# Designing a minibinder for a Devosia STAS domain

The STAS domain-containing protein from Devosia presents a chemically mixed surface, with helices, strands and loops that set nonpolar side chains among charged and polar ones. A binder must cover greasy surface without stranding a charge, and replace the hydrogen bonds lost as water leaves. Here a 94-residue minibinder is mutated stepwise, and each design is compared with the best so far, called the reference. All structures and binding changes are computational predictions, not experimental observations.

Target sequence: MDLDALEGVRETLIEACDIGAVSIDAGAVERVATNGLFLLLSAAESARAHAVSFAIHNPSSVLLAAIDRLGLAERFKGLI

Starting binder sequence: NHVTIPLKFAIPQSPEEDKIAKAMAKVLVALEKSEKEWKKKIKKLTKLTKKYVKDKKVEKLLKKLKKNVKDADKIVKTLLKIFMRVDKVFEANN

Predicted starting complex, target first:
């Protein structure tokens, strides 16, 4: 997995939160890295700080399983 | 304004990296509980990274994390930087 690509996605998500409401389509998630989970939470927290709505749609079973494995289900509950 | 971003992810590659990820998740959960619990979880995360990562940049980021106790946005962003650096360290050692 390309860590430089993850930083680019992070910047895109943060800029989107400055512009307006953000919707994440997680239906194509085939493999889950912990960095990806923290990226989503970072974007959600930035959206909250800017009073912007943030939602995750179509979460794959792989994404949901990774969230549960790390014990983050409560943290993601209001986002899904 | 509706931005849709498709995502693909990779899973953690090692048991040591998985332990660190779980400790970071416990810090996030503790943010909603109390500062005492939150700092306790950071202390545990610090011990794990010193044992398995041994990287000065990660140590710097953990010190920054301890100083940003009131700003959840900064805390989450710093945790992301820590784990991205941890990934680089483990990839370099493989």
């Amino acid at each position: 997995m390309d860590l430089d690509a993850l930083e680019g996605v992070r910047e895109t998500l943060i800029e989107a939160c400055d512009i307006g409401a953000v919707s994440i389509d997680a239906g194509a998630v085939e493999r889950v890295a912990t960095n990806g989970l923290f990226l989503l939470l970072s974007a959600a927290e930035s959206a909250r700080a800017h009073a912007v709505s943030f939602a995750i749609h179509n979460p794959s079973s792989v994404l949901l399983a990774a969230i549960d494995r790390l014990g983050l289900a409560e943290r993601f509950k209001g986002l899904i | 304004n509706h931005v849709t971003i498709p995502l693909k992810f990779a899973i953690p590659q090692s048991p040591e990296e998985d332990k660190i990820a779980k400790a970071m998740a416990k810090v996030l959960v503790a943010l909603e509980k109390s500062e005492k619990e939150w700092k306790k979880k950071i202390k545990k995360l610090t011990k794990l990274t010193k044992k398995y990562v041994k990287d000065k940049k990660v140590e710097k980021l953990l010190k920054k994390l301890k100083k940003n106790v009131k700003d959840a946005d900064k805390i989450v962003k710093t945790l992301l930087k820590i784990f991205m650096r941890v990934d680089k360290v483990f990839e370099a050692n493989n």

Mutations are always in the binder, and target residues are identified as such.

## A25D/L28E

Ala25 and Leu28, in the binder's first helix, both become acidic. The starting design has no reliable placement on the target, so neither has known partners.

Computed binding goes down, and the placement remains uncertain. Trading nonpolar side chains for carboxylates may make this face harder to bury, but no contacts are available to test that idea.

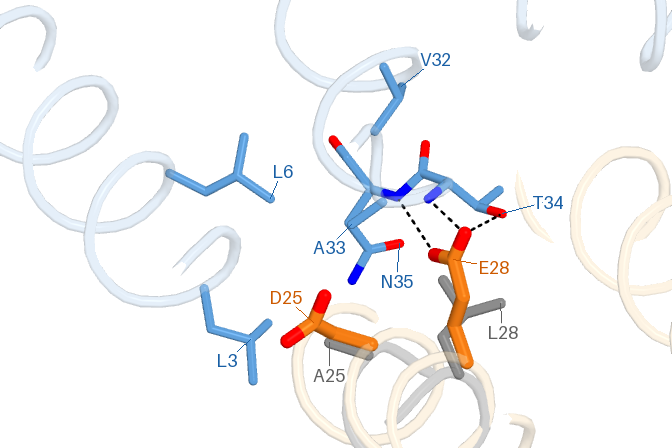
A25D/L28E near target Val32, Ala33, Thr34 and Asn35, with the old binder laid onto the new pose; old side chains are gray, new ones orange and target residues blue. Each close-up shows one of several predicted models, with close polar atoms joined by dashes; a bond that most other predictions lack is treated as absent in the text.

## P12L

Pro12 lies in the loop before the first helix, again without assignable contacts.

Leucine is predicted to stabilize the complex, and this design becomes the reference. The binder now has a credible pose, although Leu12 only grazes target Asn35. Removing the proline ring frees the backbone and restores an amide hydrogen, which may matter more than that contact.

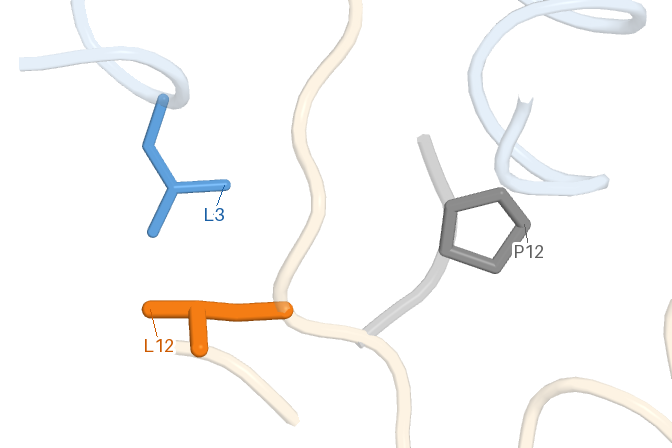
P12L beside target Leu3, with the old binder laid onto the new pose.

## T4F/D73H

Thr4, in the binder's strand, brushes target Ser23 and Asp25. Asp73, in the fourth helix, has no lasting partner.

Computed binding falls, and the pose becomes unreliable. A phenyl ring may fit poorly beside those polar target residues, but either mutation could be responsible.

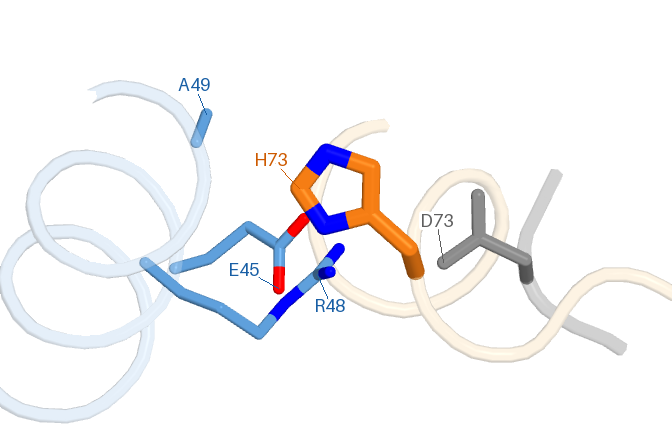
D73H near target Glu45, Arg48 and Ala49, with the variant laid onto the earlier design's pose.

## A10D/I11P

Both positions are in the binder's loop. Ala10 lightly touches target Asp2 and Ala33, while Ile11 makes no consistent contact.

The pair is predicted to destabilize the complex, and no dependable pose survives. The new aspartate might repel target Asp2, and proline restricts the backbone and removes a hydrogen-bond donor.

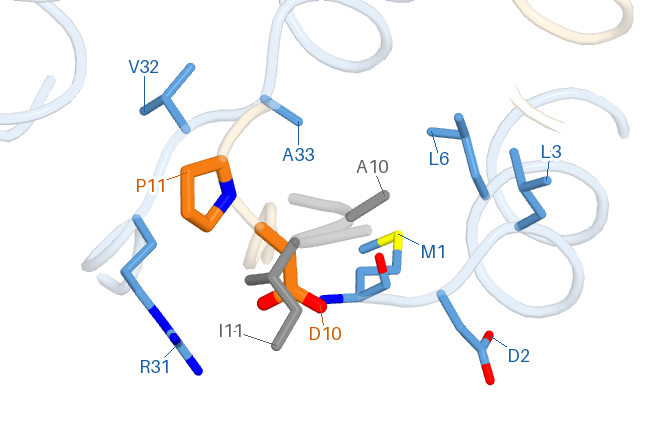
A10D/I11P near target Asp2, Arg31, Val32 and Ala33.

## N1S/K8P

The terminal Asn1 just reaches target Ile19 and Ala21. Lys8, in the loop, has no stable partner.

Computed binding goes up, so both mutations are carried forward. Ser1 forms backbone hydrogen bonds with target Gly20 and Ala21, and Pro8 skims target Asp2, Ala28 and Val29. Binder His2 gains a hydrogen bond to target Ser23, and binder Leu7 settles against target Ala26, though some packing by binder Val3 and Ile5 is lost. Proline may hold the chain in a shape suited to strand pairing, but its contribution is not isolated.

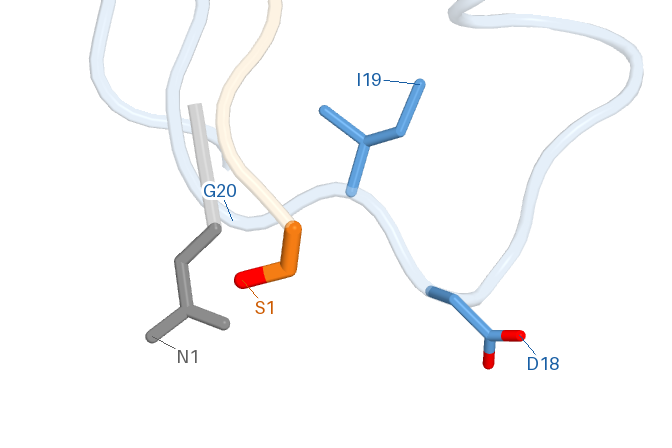
N1S beside target Asp18, Ile19 and Gly20.

## V29K

Val29, in the first helix, rests against target Gly71.

With lysine here, computed binding drops. Lys29 finds no regular partner, binder Ala25 loses target Leu72, and binder Gln13 loses target Ala33 and Asn35. Glycine lets a neighbor approach closely, which probably suits compact valine better than a long, charged side chain.

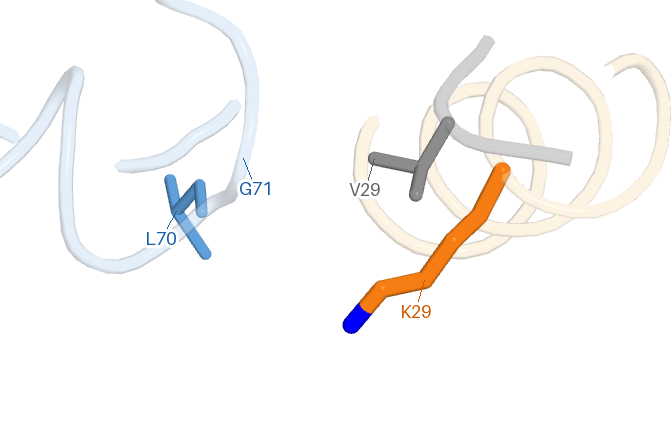
V29K near target Leu70 and Gly71.

## L12F/K22L

Loop residue Leu12 now lies against target Arg31, and Lys22 in the first helix against target Thr34.

This design is predicted to destabilize the complex severely. Phe12 keeps the arginine contact, but Leu22 only brushes target Thr34 and Leu70. Farther away, binder Ser1 and His2 lose hydrogen bonds to target Gly20 and Ser23. The binder seems to shift, although these contacts do not fully explain so large a loss.

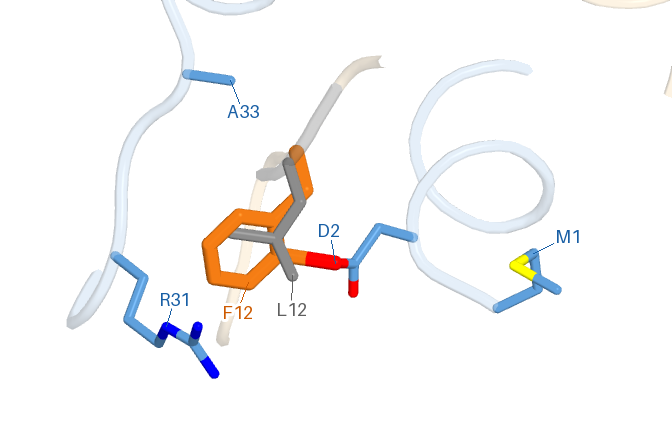
L12F near target Met1, Asp2, Arg31 and Ala33.

## I11W/A21L

In the reference, loop residue Ile11 touches target Leu3, Val32 and Gly36, with backbone hydrogen bonds to target Arg31 and Ala33. Ala21, in the first helix, contacts target Thr34.

Computed binding rises sharply, making this the new reference. Trp11 reaches target Leu6, Val29, Val32, Ala33, Gly36, Leu37 and Leu63, and keeps the backbone bond to target Arg31. Leu21 adds target Asn35 and Phe38 to its threonine contact.

The broad indole appears to fill a hydrophobic pocket that isoleucine only partly occupies, while leucine reaches an aromatic ring beyond alanine's range. Both plausibly bury more nonpolar surface, and the gain belongs to the pair.

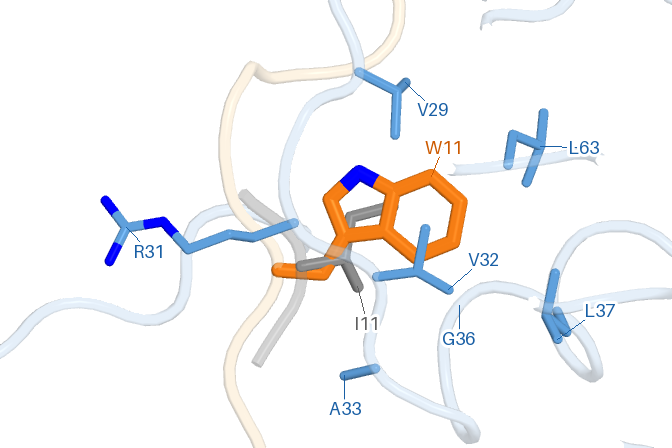
I11W among target Val29, Arg31, Val32, Ala33, Gly36, Leu37 and Leu63.

## L21N/V76A

Leu21 covers target Thr34, Asn35 and Phe38. Val76, in the fourth helix, has only a glancing contact with target Arg75.

Computed binding goes down steeply. Ala76 keeps its faint contact, but Asn21 loses target Asn35, and binder Trp11 loses target Val29 and Val32. A polar amide is probably a poor substitute for leucine against a phenyl ring, though the smaller residue at 76 could also weaken the binder's own packing.

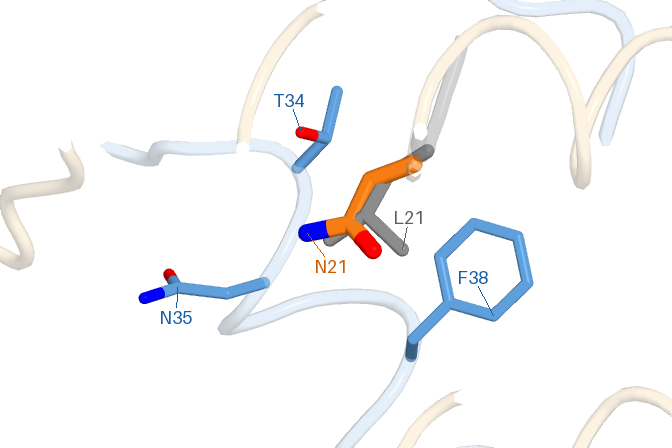
L21N beside target Thr34, Asn35 and Phe38.

## A10G/A25L

Ala10 in the loop contacts target Arg31, and Ala25 in the first helix sits against target Phe38 and Leu72.

The predicted destabilization is large. Gly10 retains only light contacts. Leu25 adds target Leu70, but binder residue 22 loses that same partner, and binder Leu28 loses target Leu72. The larger side chain may crowd out its neighbors, while glycine may loosen the loop. Extra hydrophobic bulk needs room to be useful.

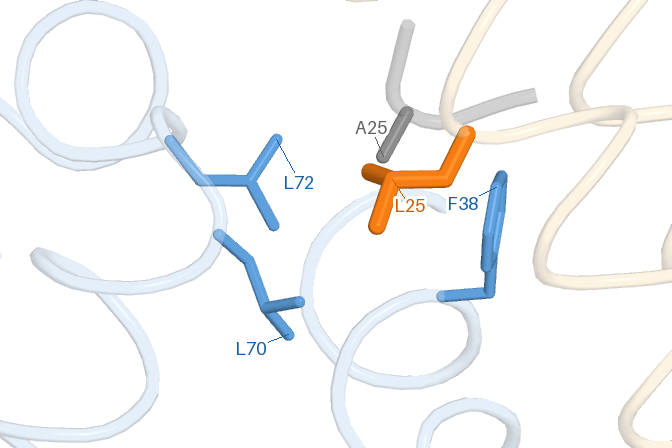
A25L against target Phe38, Leu70 and Leu72.

## T4E/Q13I/K22R

Strand residue Thr4 grazes target Ser23 and Asp25. Gln13, in the loop, contacts target Ala33, Thr34 and Asn35 and hydrogen-bonds to the last one's backbone. Lys22, in the first helix, now leans on target Leu70.

Together the mutations are predicted to stabilize the complex, and all three enter the reference. Ile13 packs against target Ala33 and Asn35, giving up glutamine's hydrogen bond, while the backbone of binder Leu12 gains one to target Asn35. Arg22 spans target Thr34 and Leu70. Glu4 lands near the like-charged target Asp25, so better packing elsewhere may be offsetting some repulsion.

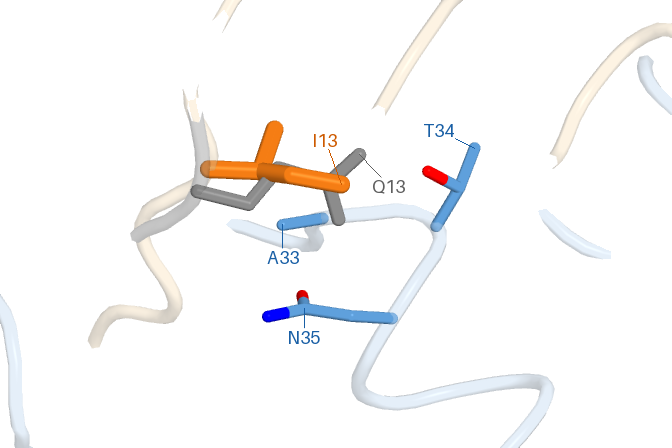
Q13I beside target Ala33, Thr34 and Asn35.

## L21P/K77H

Leu21 lies over target Thr34, Asn35 and Phe38. Lys77, in the fourth helix, contacts target Glu45 but is also close to the positive target Arg48.

Computed binding falls a long way. His77 hydrogen-bonds to target Glu45, but Pro21 no longer reaches target Phe38, and binder Trp11 loses target Val29 and Leu37. Proline shortens the side chain and probably distorts the helix. Both replacements of Leu21 thus accompany poorer tryptophan packing, though neither is tested alone.

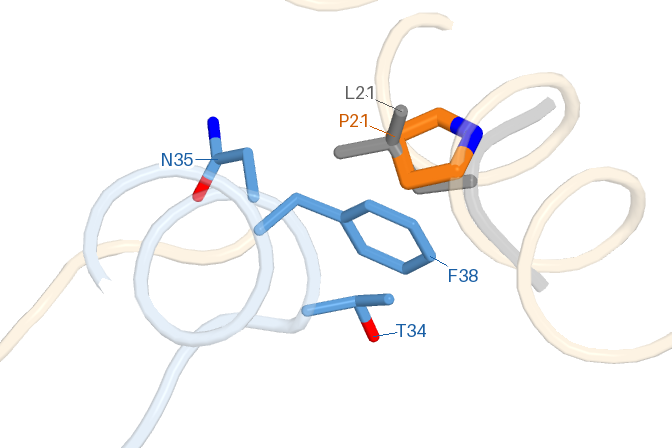
L21P near target Thr34, Asn35 and Phe38.

## F9Y/L80N

Loop residue Phe9 packs against target Glu30 and makes backbone hydrogen bonds with target Glu30 and Arg31. Leu80, in the fourth helix, touches target Leu41 and Glu45.

Computed binding is essentially unchanged, and the reference stays. Tyr9 preserves the same contacts, as expected when the backbone supplies the hydrogen bonds. Asn80 switches to target Ser42 and hydrogen-bonds with it, perhaps compensating for the lost leucine packing.

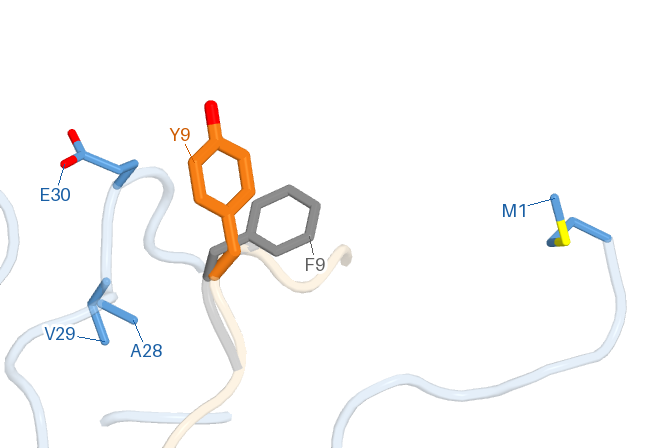
F9Y near target Ala28, Val29 and Glu30.

## E4S/P6Y

Both sites are in the binder's strand. Glu4 is close to the negative target Asp25, and Pro6 lightly touches target Val9 and Asp25.

The design is predicted to destabilize the complex. Ser4 removes the like-charge pairing and brushes target Ser23, while Tyr6 packs against target Asp25. These contacts do not account for the decline; the loss of proline's backbone restraint is one possibility.

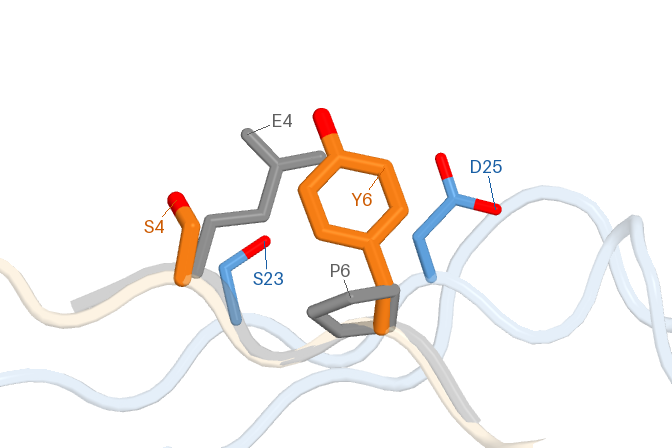
E4S/P6Y beside target Ser23 and Asp25.

## E4S/L28K

Serine again replaces Glu4 near target Asp25, this time with a change in the first helix. There Leu28 packs against target Phe38, Leu72 and Arg75, and its backbone hydrogen-bonds to that arginine.

Computed binding plunges, and the binder loses its defined pose. Lysine would put a positive charge on a hydrophobic patch beside an arginine. It is the likelier cause, since the other design containing E4S keeps its pose.

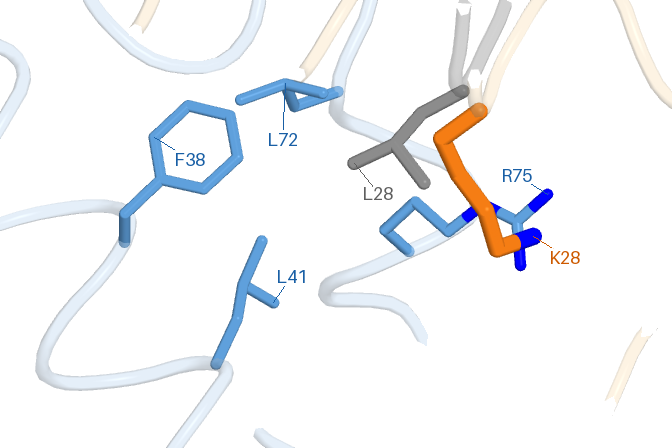
E4S/L28K at position 28, near target Phe38, Leu41, Leu72 and Arg75, with the variant laid onto the earlier design's pose.

## L31F/E32L

Farther along the first helix, Leu31 just touches target Arg75, and Glu32 lies against target Glu74.

The complex is predicted to be much less stable. Phe31 has no persistent contact, and Leu32 scarcely reaches target Glu74. Binder Pro8 and Trp11 also lose some packing, and a new salt bridge from binder Asp73 to target Arg48 does not make up the loss. This charged edge probably offers little for added hydrophobic groups to bury against.

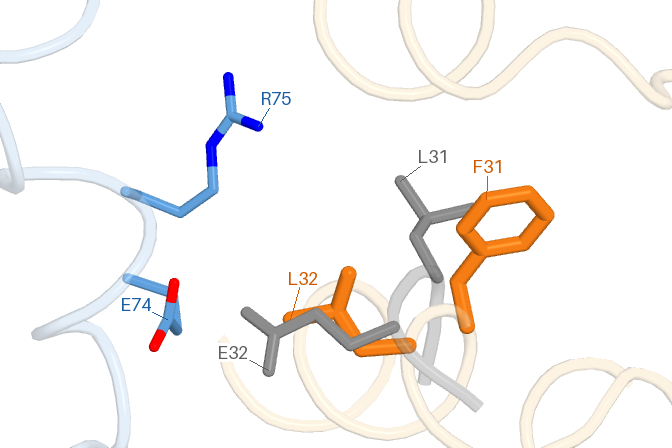
L31F/E32L near target Glu74 and Arg75.

## L28Q

Leu28, which contacts target Phe38, Leu72 and Arg75, is now changed on its own to glutamine.

Computed binding goes down drastically, and no trustworthy pose remains. Glutamine is neutral and similar in size, so the effect points to a need for nonpolar packing here. That reading also fits the designs carrying glutamate or lysine at this position.

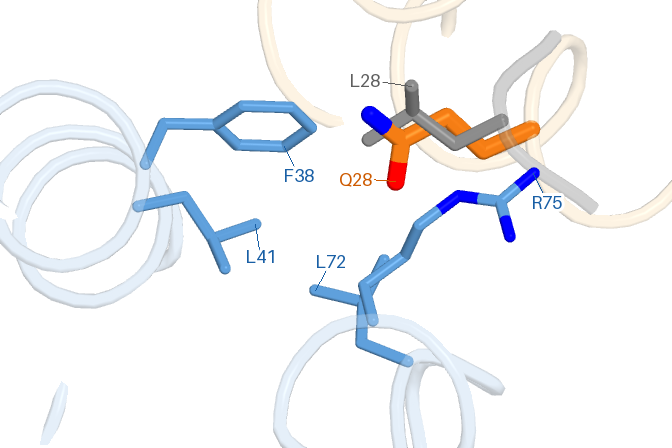
L28Q near target Phe38, Leu41, Leu72 and Arg75, the patch around this position.

## What this target wants

The best design is the one produced by T4E/Q13I/K22R, which also carries P12L, N1S/K8P and I11W/A21L. It has a confidently modelled interface and far stronger predicted binding than the start.

Final binder sequence: SHVEIPLPFAWLISPEEDKILRAMAKVLVALEKSEKEWKKKIKKLTKLTKKYVKDKKVEKLLKKLKKNVKDADKIVKTLLKIFMRVDKVFEANN

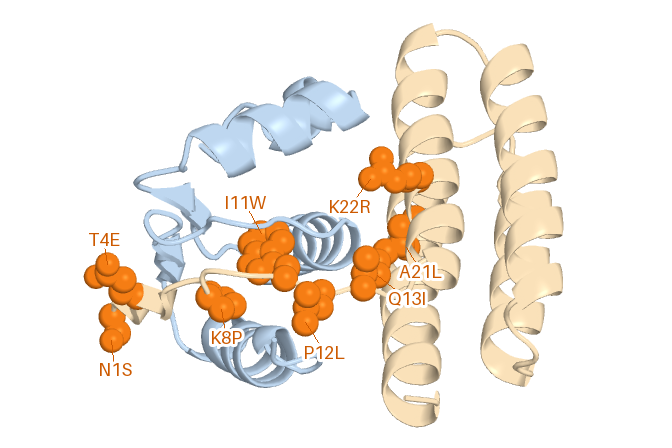
The final complex, with the target pale blue, the binder pale orange and side chains that differ from the start as orange spheres.

The predictions favor an extended binder segment that pairs with the target's backbone. Binder Ser1, Val3, Ile5 and Leu7 hydrogen-bond along target Ala21, Ser23 and Asp25, and binder Phe9 and Trp11 continue along target Glu30 and Arg31. The best design places a large aromatic at position 11, in the pocket lined by target Leu6, Val32, Leu37 and Leu63, followed by aliphatic residues at 12 and 13.

On the first helix, the predictions favor nonpolar cover for target Phe38 and Leu72: leucine at 21 and 28, with a small alanine at 25. Compact valine at 29 suits target Gly71. The fourth helix adds packing through binder Phe83 and Met84, and salt bridges from binder Asp87 and Glu91 to target Arg10, although these positions are untested. Tyrosine at 9 and asparagine at 80 are tolerated together.

The clearest predicted liability is a polar or charged side chain at 28, and lysine at 29 also costs computed binding. Evidence from combined mutations further argues against asparagine or proline at 21, extra bulk at 25, and larger nonpolar surfaces at 31 and 32, where the binder meets the target's charged edge.